# Nanobody variants against a NifU N-terminal domain protein

The target is the NIF system FeS cluster assembly NifU N-terminal domain-containing protein from Bacteria candidate phyla.

Target sequence: MRYSPTLIDHFLNPRNAGLMREPDGVGEDEYAGCGDLARFFLRVREGRAIEVRFQTYGCGPTIAAASVASEIMAGRAVEDLAHVKAEAIERALDGLPDDRKHAADVVAGALRAAARHCLSRRGRDV

Starting nanobody, numbered sequentially: QVQLQESGGGLVQPGGSLRLSCAASGTTLRNKNLGWYRQAPGKERELVASIRRDGNALYAESVEGRFTISRDNVKNTLYLQMNSLKPEDTAMYYCRDYDSKSWGQGTQVTVSS

Computed backbone of the complex, before any changes:
């Protein structure tokens, strides 16, 4: 039941936190159990998310999950973000305790929502 | 140089409480990321709680709801309030300044069943 050094670092020093002016995609998700919320903003060029920013409302693991996700998804195709799985985020954090798994779920859900919003505005079918 | 000194450890019965202190000299704890770690005999040092410079805290699952990390900028001291102590909380407790990468020397907490 230990937090990894990676998780602690991302909690203490979040990357890419904050709003985005005129984003190409915005999405959010919330965990019904505790109300943790993640919101992502995407800047997209040539089908790739060249900047990924976020806001969170919630516990430390959710902050860390959103931070690591913003790093690993930057530069990826928007279609990849539309199908991101919580498992990938958990692996990037070097694991999560069982009662903190919702952090990866909320973040993956918010990323998928932002990607799908971006794609729907551009008329792309995925 | 930065020096961190823990105090407040001791022997306590299960269900009891202790308050650990970490006094800093040679630096201010204001606006720093700080933490408490613990190490039981034969085990790796593990995070107990961290506090960001903005006051947001991260707790190990095993201590959440029982322990509270806090900082007093006037006294230049980091605290760990430990309630509902259990034998598995027995360990040497260390203060961590993430910014200077400094550790204290530790204070022993022993919870006897």
């Amino acid at each position: 039941m230990r937090y990894s050094p990676t998780l602690i670092d991302h909690f203490l020093n979040p990357r890419n936190a904050g709003l985005m002016r005129e984003p190409d995609g915005v999405g959010e998700d919330e965990y019904a159990g505790c109300g943790d919320l993640a919101r992502f903003f995407l800047r997209v060029r040539e089908g790739r998310a060249i900047e990924v920013r976020f806001q969170t409302y919630g516990c430390g693991p959710t902050i860390a999950a959103a931070s690591v996700a913003s790093e690993i998804m930057a530069g990826r195709a928007v279609e990849d973000l539309a199908h991101v799985k919580a498992e990938a985020i958990e692996r990037a954090l070097d694991g999560l305790p069982d009662d903190r798994k919702h952090a990866a779920d909320v973040v993956a859900g918010a990323l998928r929502a932002a990607a799908r919003h971006c794609l729907s505005r551009r008329g792309r079918d995925v | 140089q930065v020096q961190l000194q823990e105090s407040g450890g001791g022997l306590v019965q299960p269900g009891g409480s202790l308050r650990l202190s970490c006094a800093a000299s040679g630096t201010t704890l204001r606006n720093k990321n700080l933490g408490w770690y613990r190490q039981a005999p034969g085990k790796e040092r593990e995070l107990v709680a961290s506090i960001r410079r903005d006051g947001n805290a991260l707790y190990a699952e095993s201590v959440e709801g029982r322990f509270t990390i806090s900082r007093d900028n006037v006294k230049n001291t980091l605290y760990l309030q430990m309630n509902s102590l259990k034998p598995e909380d027995t360990a040497m407790y260390y203060c961590r300044d993430y910014d200077s990468k400094s550790w204290g020397q530790g204070t022993q907490v022993t919870v006897s069943s």

All structures and binding changes here are computed predictions, unconfirmed by measurement.

## S50G

Should S50G go into an affinity-maturation round?

Result: No; it is predicted to undermine binding. The binder's S50, in CDR2, lightly touches target I8, F11 and L12. With glycine, no reliable pose emerges. Removing the side chain may leave a gap or loosen the strand.

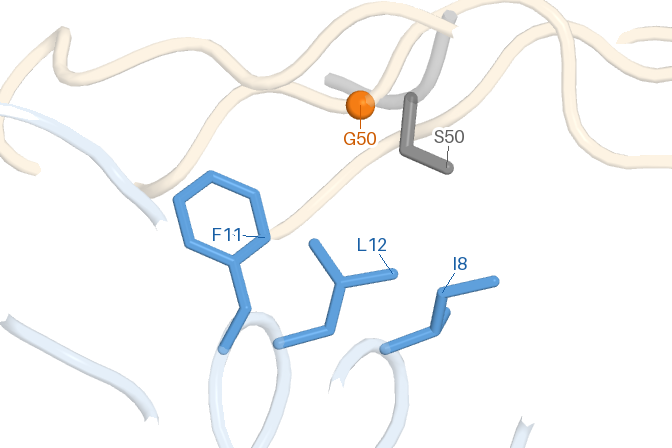
S50G beside target I8, F11 and L12, with the old side chain gray, the new one orange and target residues blue. Throughout, dashed lines are the polar contacts of just the one model drawn; the text follows the consensus of the predictions, so the two can differ.

## N33F + Y98F

Does N33F + Y98F favor binding or disfavor it?

Result: It strongly disfavors predicted binding. The binder's N33, in CDR1, packs against target L12 and hydrogen-bonds to its backbone, while Y98, in CDR3, rests on target I8 and L12. The variant cannot be placed confidently. Phenylalanine cannot make asparagine's hydrogen bond, but either replacement could be responsible.

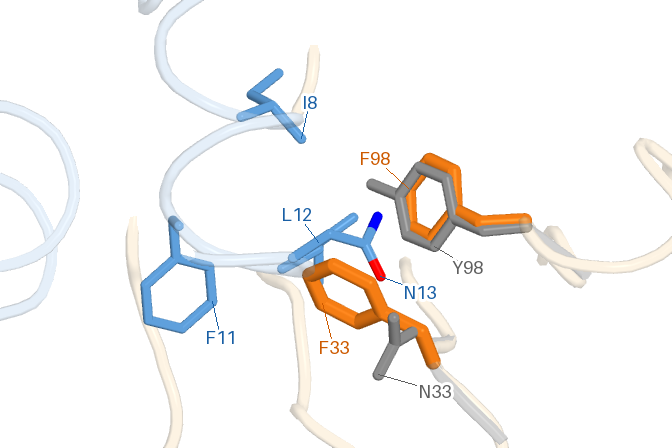
N33F + Y98F laid onto the earlier pose, with target I8, F11, L12 and N13.

## N33Y + A57T

Is N33Y + A57T a gain or a loss for binding?

Result: A large predicted loss, with no dependable pose. Tyrosine may be too bulky for N33's place against target L12. However, threonine also replaces the binder's A57, a CDR2 residue grazing target F11, so the cause is unresolved.

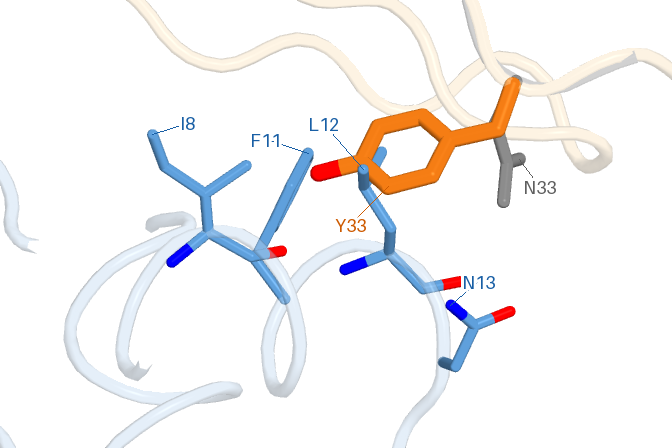
N33Y laid onto the earlier pose, with target I8, F11, L12 and N13.

## L58I

Does the L58I variant lose affinity for the target?

Result: Yes, predicted affinity falls. The binder's L58, in CDR2, nestles among target Y3, L7, F11, G60 and P61. Isoleucine is similarly hydrophobic but branches nearer the backbone, and it leaves the pose uncertain, suggesting that shape matters here.

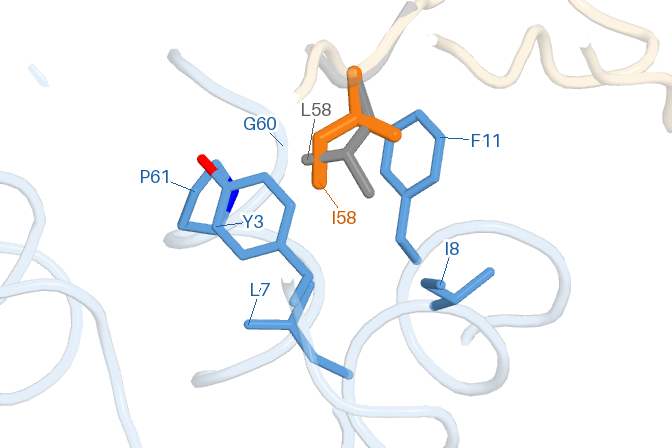
L58I with target Y3, L7, I8, F11, G60 and P61.

## Y98R

Should Y98R be avoided?

Result: Yes, predicted binding drops sharply. The binder's aromatic ring covers target I8 and L12, and arginine yields no convincing complex. A flexible, charged side chain probably suits this hydrophobic helix surface poorly.

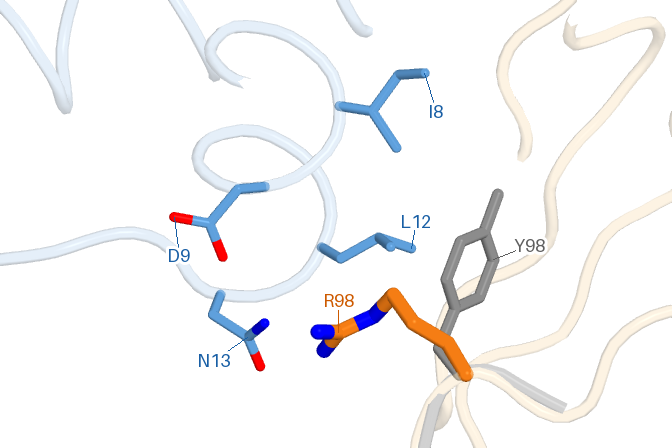
Y98R laid onto the earlier pose, with target I8, D9, L12 and N13.

## I51F

Does I51F belong in an affinity-maturation round?

Result: No; it is expected to weaken binding greatly. The binder's I51, in CDR2, only brushes target L12, so its contacts do not explain why the pose becomes unreliable. The larger ring might disturb the nanobody's own packing.

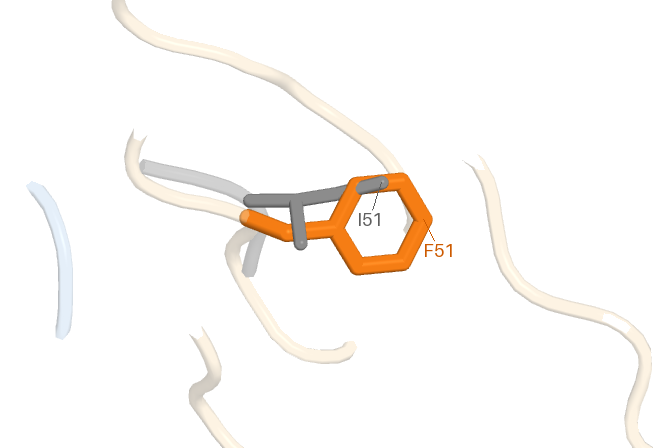
I51F, with no target residue close enough to be drawn.

## A57G

Does A57G favor binding or disfavor it?

Result: Neither, by prediction. The binder's alanine grazes target F11, and glycine grazes both F11 and G60, so the methyl group appears dispensable. The starting sequence remains the working design.

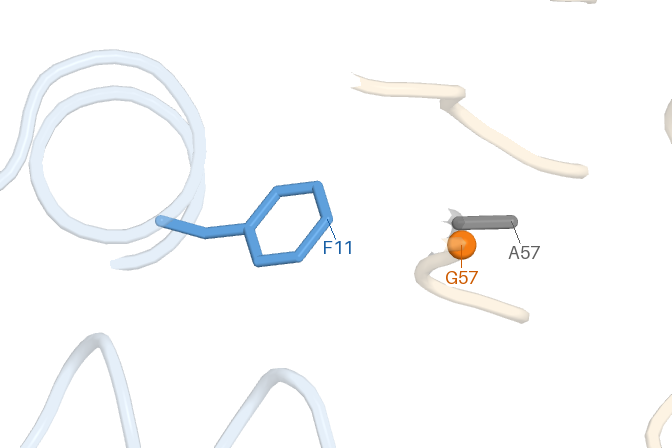
A57G beside target F11.

## R52P + N56T

Is R52P + N56T a gain or a loss for binding?

Result: A large loss in the model. In CDR2, the binder's R52 hydrogen-bonds to the backbone of target F11 and packs against F11, L12 and P14, while N56 also leans on target F11. The variant has no trustworthy pose. Proline cannot donate that bond and may distort the loop, though threonine could contribute too.

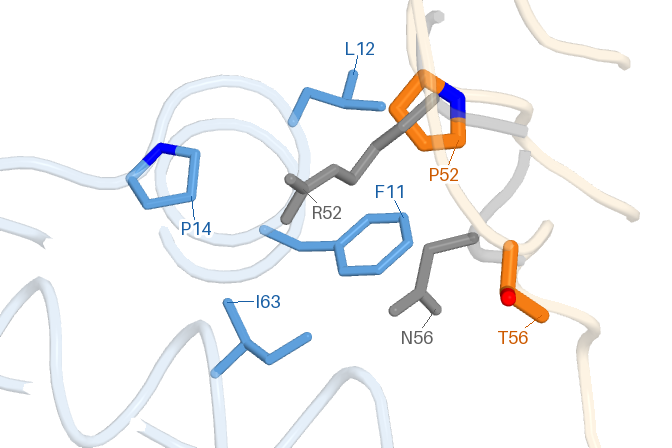
R52P + N56T with target F11, L12, P14 and I63.

## L58F + Y59R

Does the L58F + Y59R variant lose affinity?

Result: Yes, predicted affinity falls steeply and the pose is unsettled. Phenylalanine may overfill the space around the binder's L58. Its CDR2 neighbor Y59 bonds to target Y3 through its backbone, which arginine could in principle preserve, but the two effects cannot be separated.

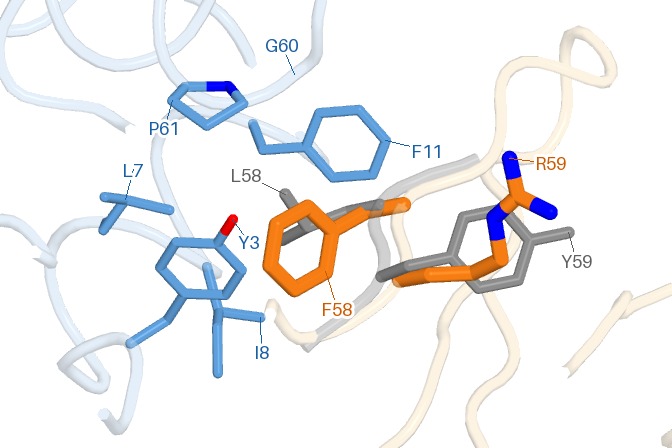
L58F + Y59R laid onto the earlier pose, with target Y3, L7, I8, F11, G60 and P61.

## R53Q

Should R53Q be avoided?

Result: Yes, computed binding is much weaker. The binder's R53, in CDR2, makes only glancing contact with target N13. Glutamine removes a positive charge and leaves no clear pose, an effect that this contact does not explain.

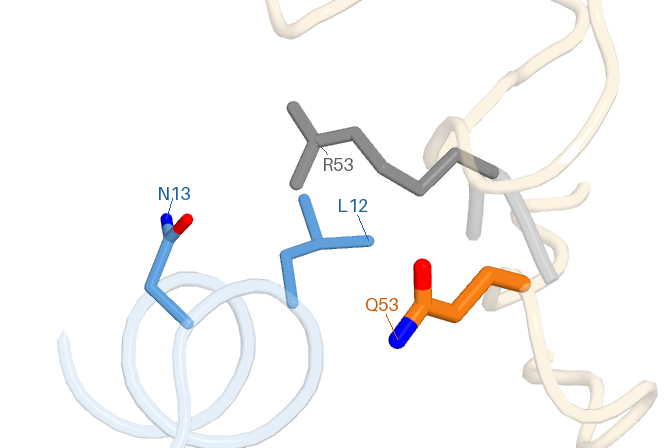
R53Q with target L12 and N13.

## S50A + A57P

Should S50A + A57P go into an affinity-maturation round?

Result: Yes; it is predicted to boost binding greatly and becomes the working design. The binder's A50 lightly touches target F11 and L12 but no longer I8, and P57 still grazes target F11. Elsewhere, binder E46 loses its salt bridge to target R2, and binder L58 its packing on target L7.

These contacts do not explain the gain. Alanine may suit the hydrophobic surroundings, or proline may steady the backbone, but neither is tested alone.

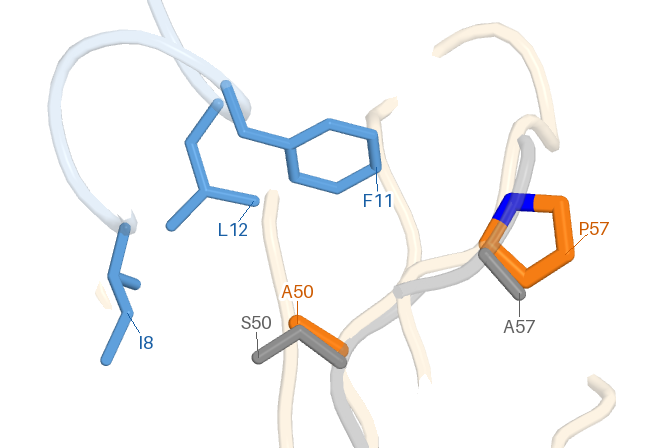
S50A + A57P with target I8, F11 and L12.

## P57M

Does P57M favor binding or disfavor it?

Result: It favors predicted binding and joins A50 in the working design. Methionine skims target G60 as well as F11. Binder N56 gains packing on target F11 and I63, and binder L58 recovers its contact with target L7. The benefit may come from neighboring residues settling more closely against the target.

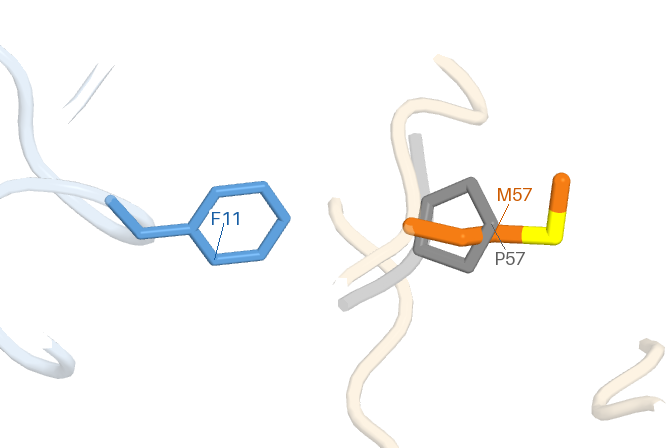
P57M beside target F11.

## N33F + M57Y

Is N33F + M57Y a gain or a loss for binding?

Result: A large computed loss, without a credible pose. Aromatic rings replace both the binder's N33, bonded to the backbone of target L12, and M57, beside target F11 and G60. Either could crowd the interface.

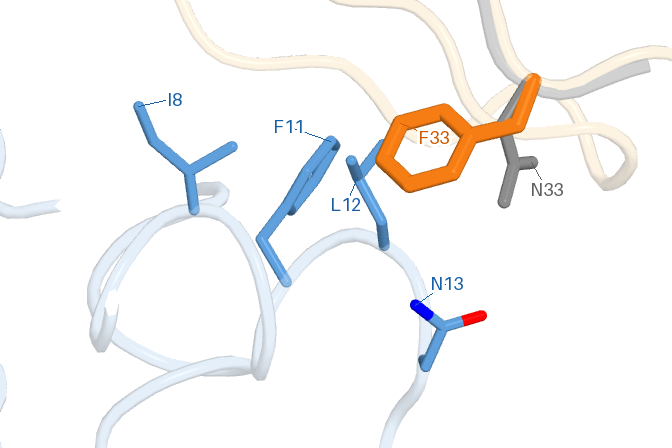
N33F laid onto the earlier pose, with target I8, F11, L12 and N13.

## N33F

Does N33F alone lose affinity for the target?

Result: Yes, predicted affinity drops sharply, again with no reliable pose. Added bulk and loss of the hydrogen bond to target L12 are plausible causes. This replacement could account for both earlier losses containing it, so those say little about Y98F or M57Y.

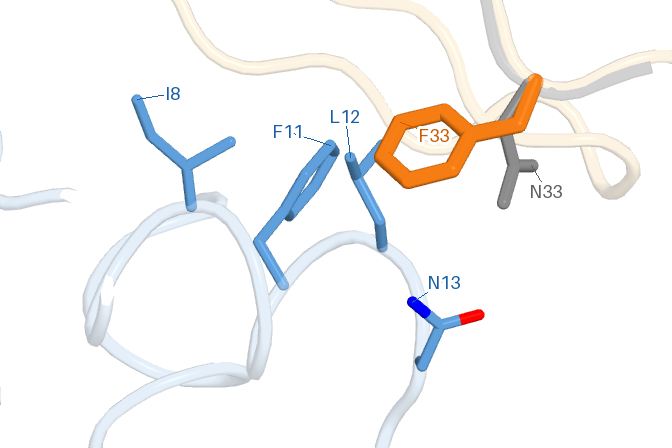
N33F laid onto the earlier pose, beside target I8, F11, L12 and N13.

## R52L

Should R52L be avoided?

Result: Yes, expected binding falls greatly and the pose becomes uncertain. Leucine could offer hydrophobic contact with target F11, L12 and P14, but cannot reproduce arginine's hydrogen bond to the F11 backbone. Packing alone seems insufficient.

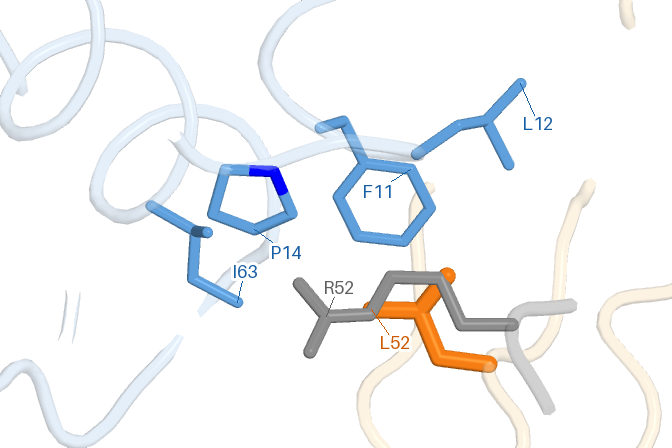
R52L with target F11, L12, P14 and I63.

## R52N

Does R52N belong in an affinity-maturation round?

Result: Yes; it is predicted to boost binding and enters the working design. Asparagine keeps the bond to the backbone of target F11 and the packing on F11 and L12, giving up P14. Binder N33 gains a hydrogen bond to target N13, binder A50 packs against target F11, and binder M57 forms a backbone-to-backbone bond with target G60. Meanwhile, binder E44 loses packing on target R2, and binder E61 its bond to the backbone of target D99.

Set beside leucine and proline, this suggests that position 52 needs a hydrogen-bond donor rather than a charge, and that a shorter one allows a closer fit.

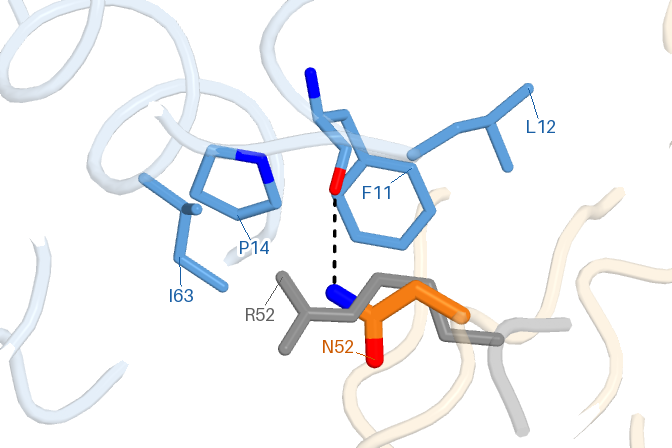
R52N with target F11, L12, P14 and I63.

## Y59D

Does Y59D favor binding or disfavor it?

Result: Neither, in the model, so tyrosine stays. Aspartate keeps the binder's backbone bonds to target Y3 and R100 and adds a salt bridge to R100, but the binder's framework E64 loses its own bridge to that arginine. Binder E61 also gains a bond to the backbone of target M1 and packing on target P97. Exchanging one salt bridge for another may explain the even outcome.

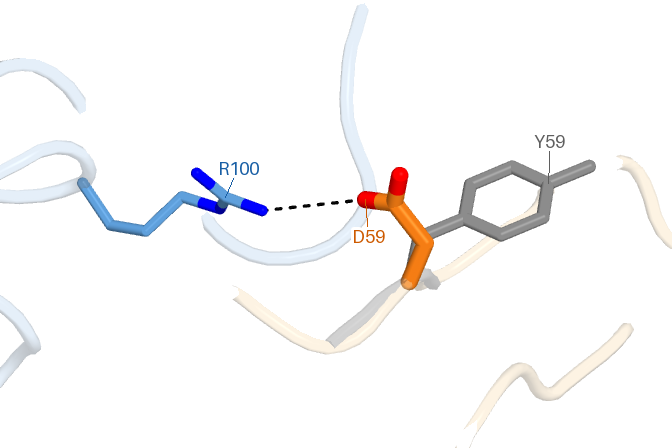
Y59D beside target R100.

## Y98F

Is Y98F a gain or a loss for binding?

Result: Seemingly neither; predicted binding is about the same, and Y98 is retained. Both rings pack against target L12, so the hydroxyl appears unnecessary. Together with Y98R, this points to the hydrophobic ring as the useful feature.

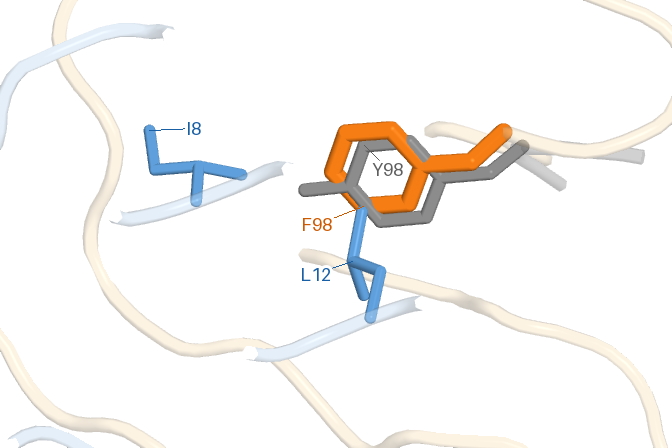
Y98F with target I8 and L12.

## What this target wants from a binder

The best design carries S50A + R52N + A57M. It has a confidently modelled interface and is predicted to bind far better than the starting nanobody.

Final sequence: QVQLQESGGGLVQPGGSLRLSCAASGTTLRNKNLGWYRQAPGKERELVAAINRDGNMLYAESVEGRFTISRDNVKNTLYLQMNSLKPEDTAMYYCRDYDSKSWGQGTQVTVSS

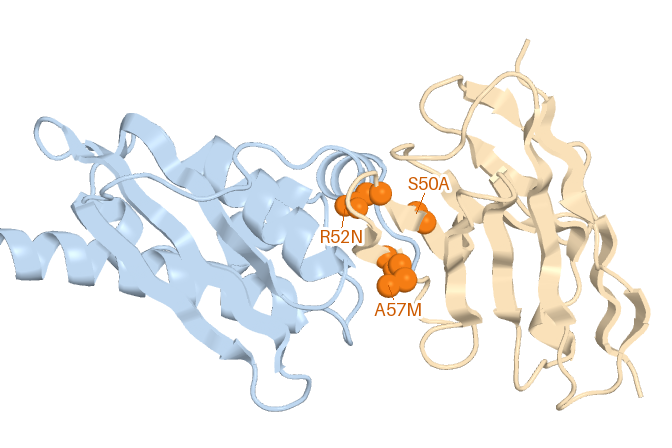
The final complex, target pale blue and binder pale orange, with side chains that differ from the start as orange spheres.

The predictions favor covering the target's helical L7, I8, F11 and L12 with well-fitted hydrophobic groups while bonding to the exposed backbone of F11 and L12. On the binder, that means asparagines at 33 and 52 for the hydrogen bonds, leucine at 58 reaching toward target Y3, G60 and P61, and tyrosine or phenylalanine at 98. Binder A50 and N56 also pack on target F11, and framework L47 on target I8.

Binder positions 57 and 59 bond through their backbones and allow some variation, with methionine favored over proline at 57. At the edge, the final model pairs binder E46 and E64 with target R2 and R100, although these glutamates are never varied.

The predictions disfavor aromatic bulk at binder positions 33 and 51, glycine at 50, a nonpolar residue at 52, glutamine at 53, isoleucine at 58 and arginine at 98.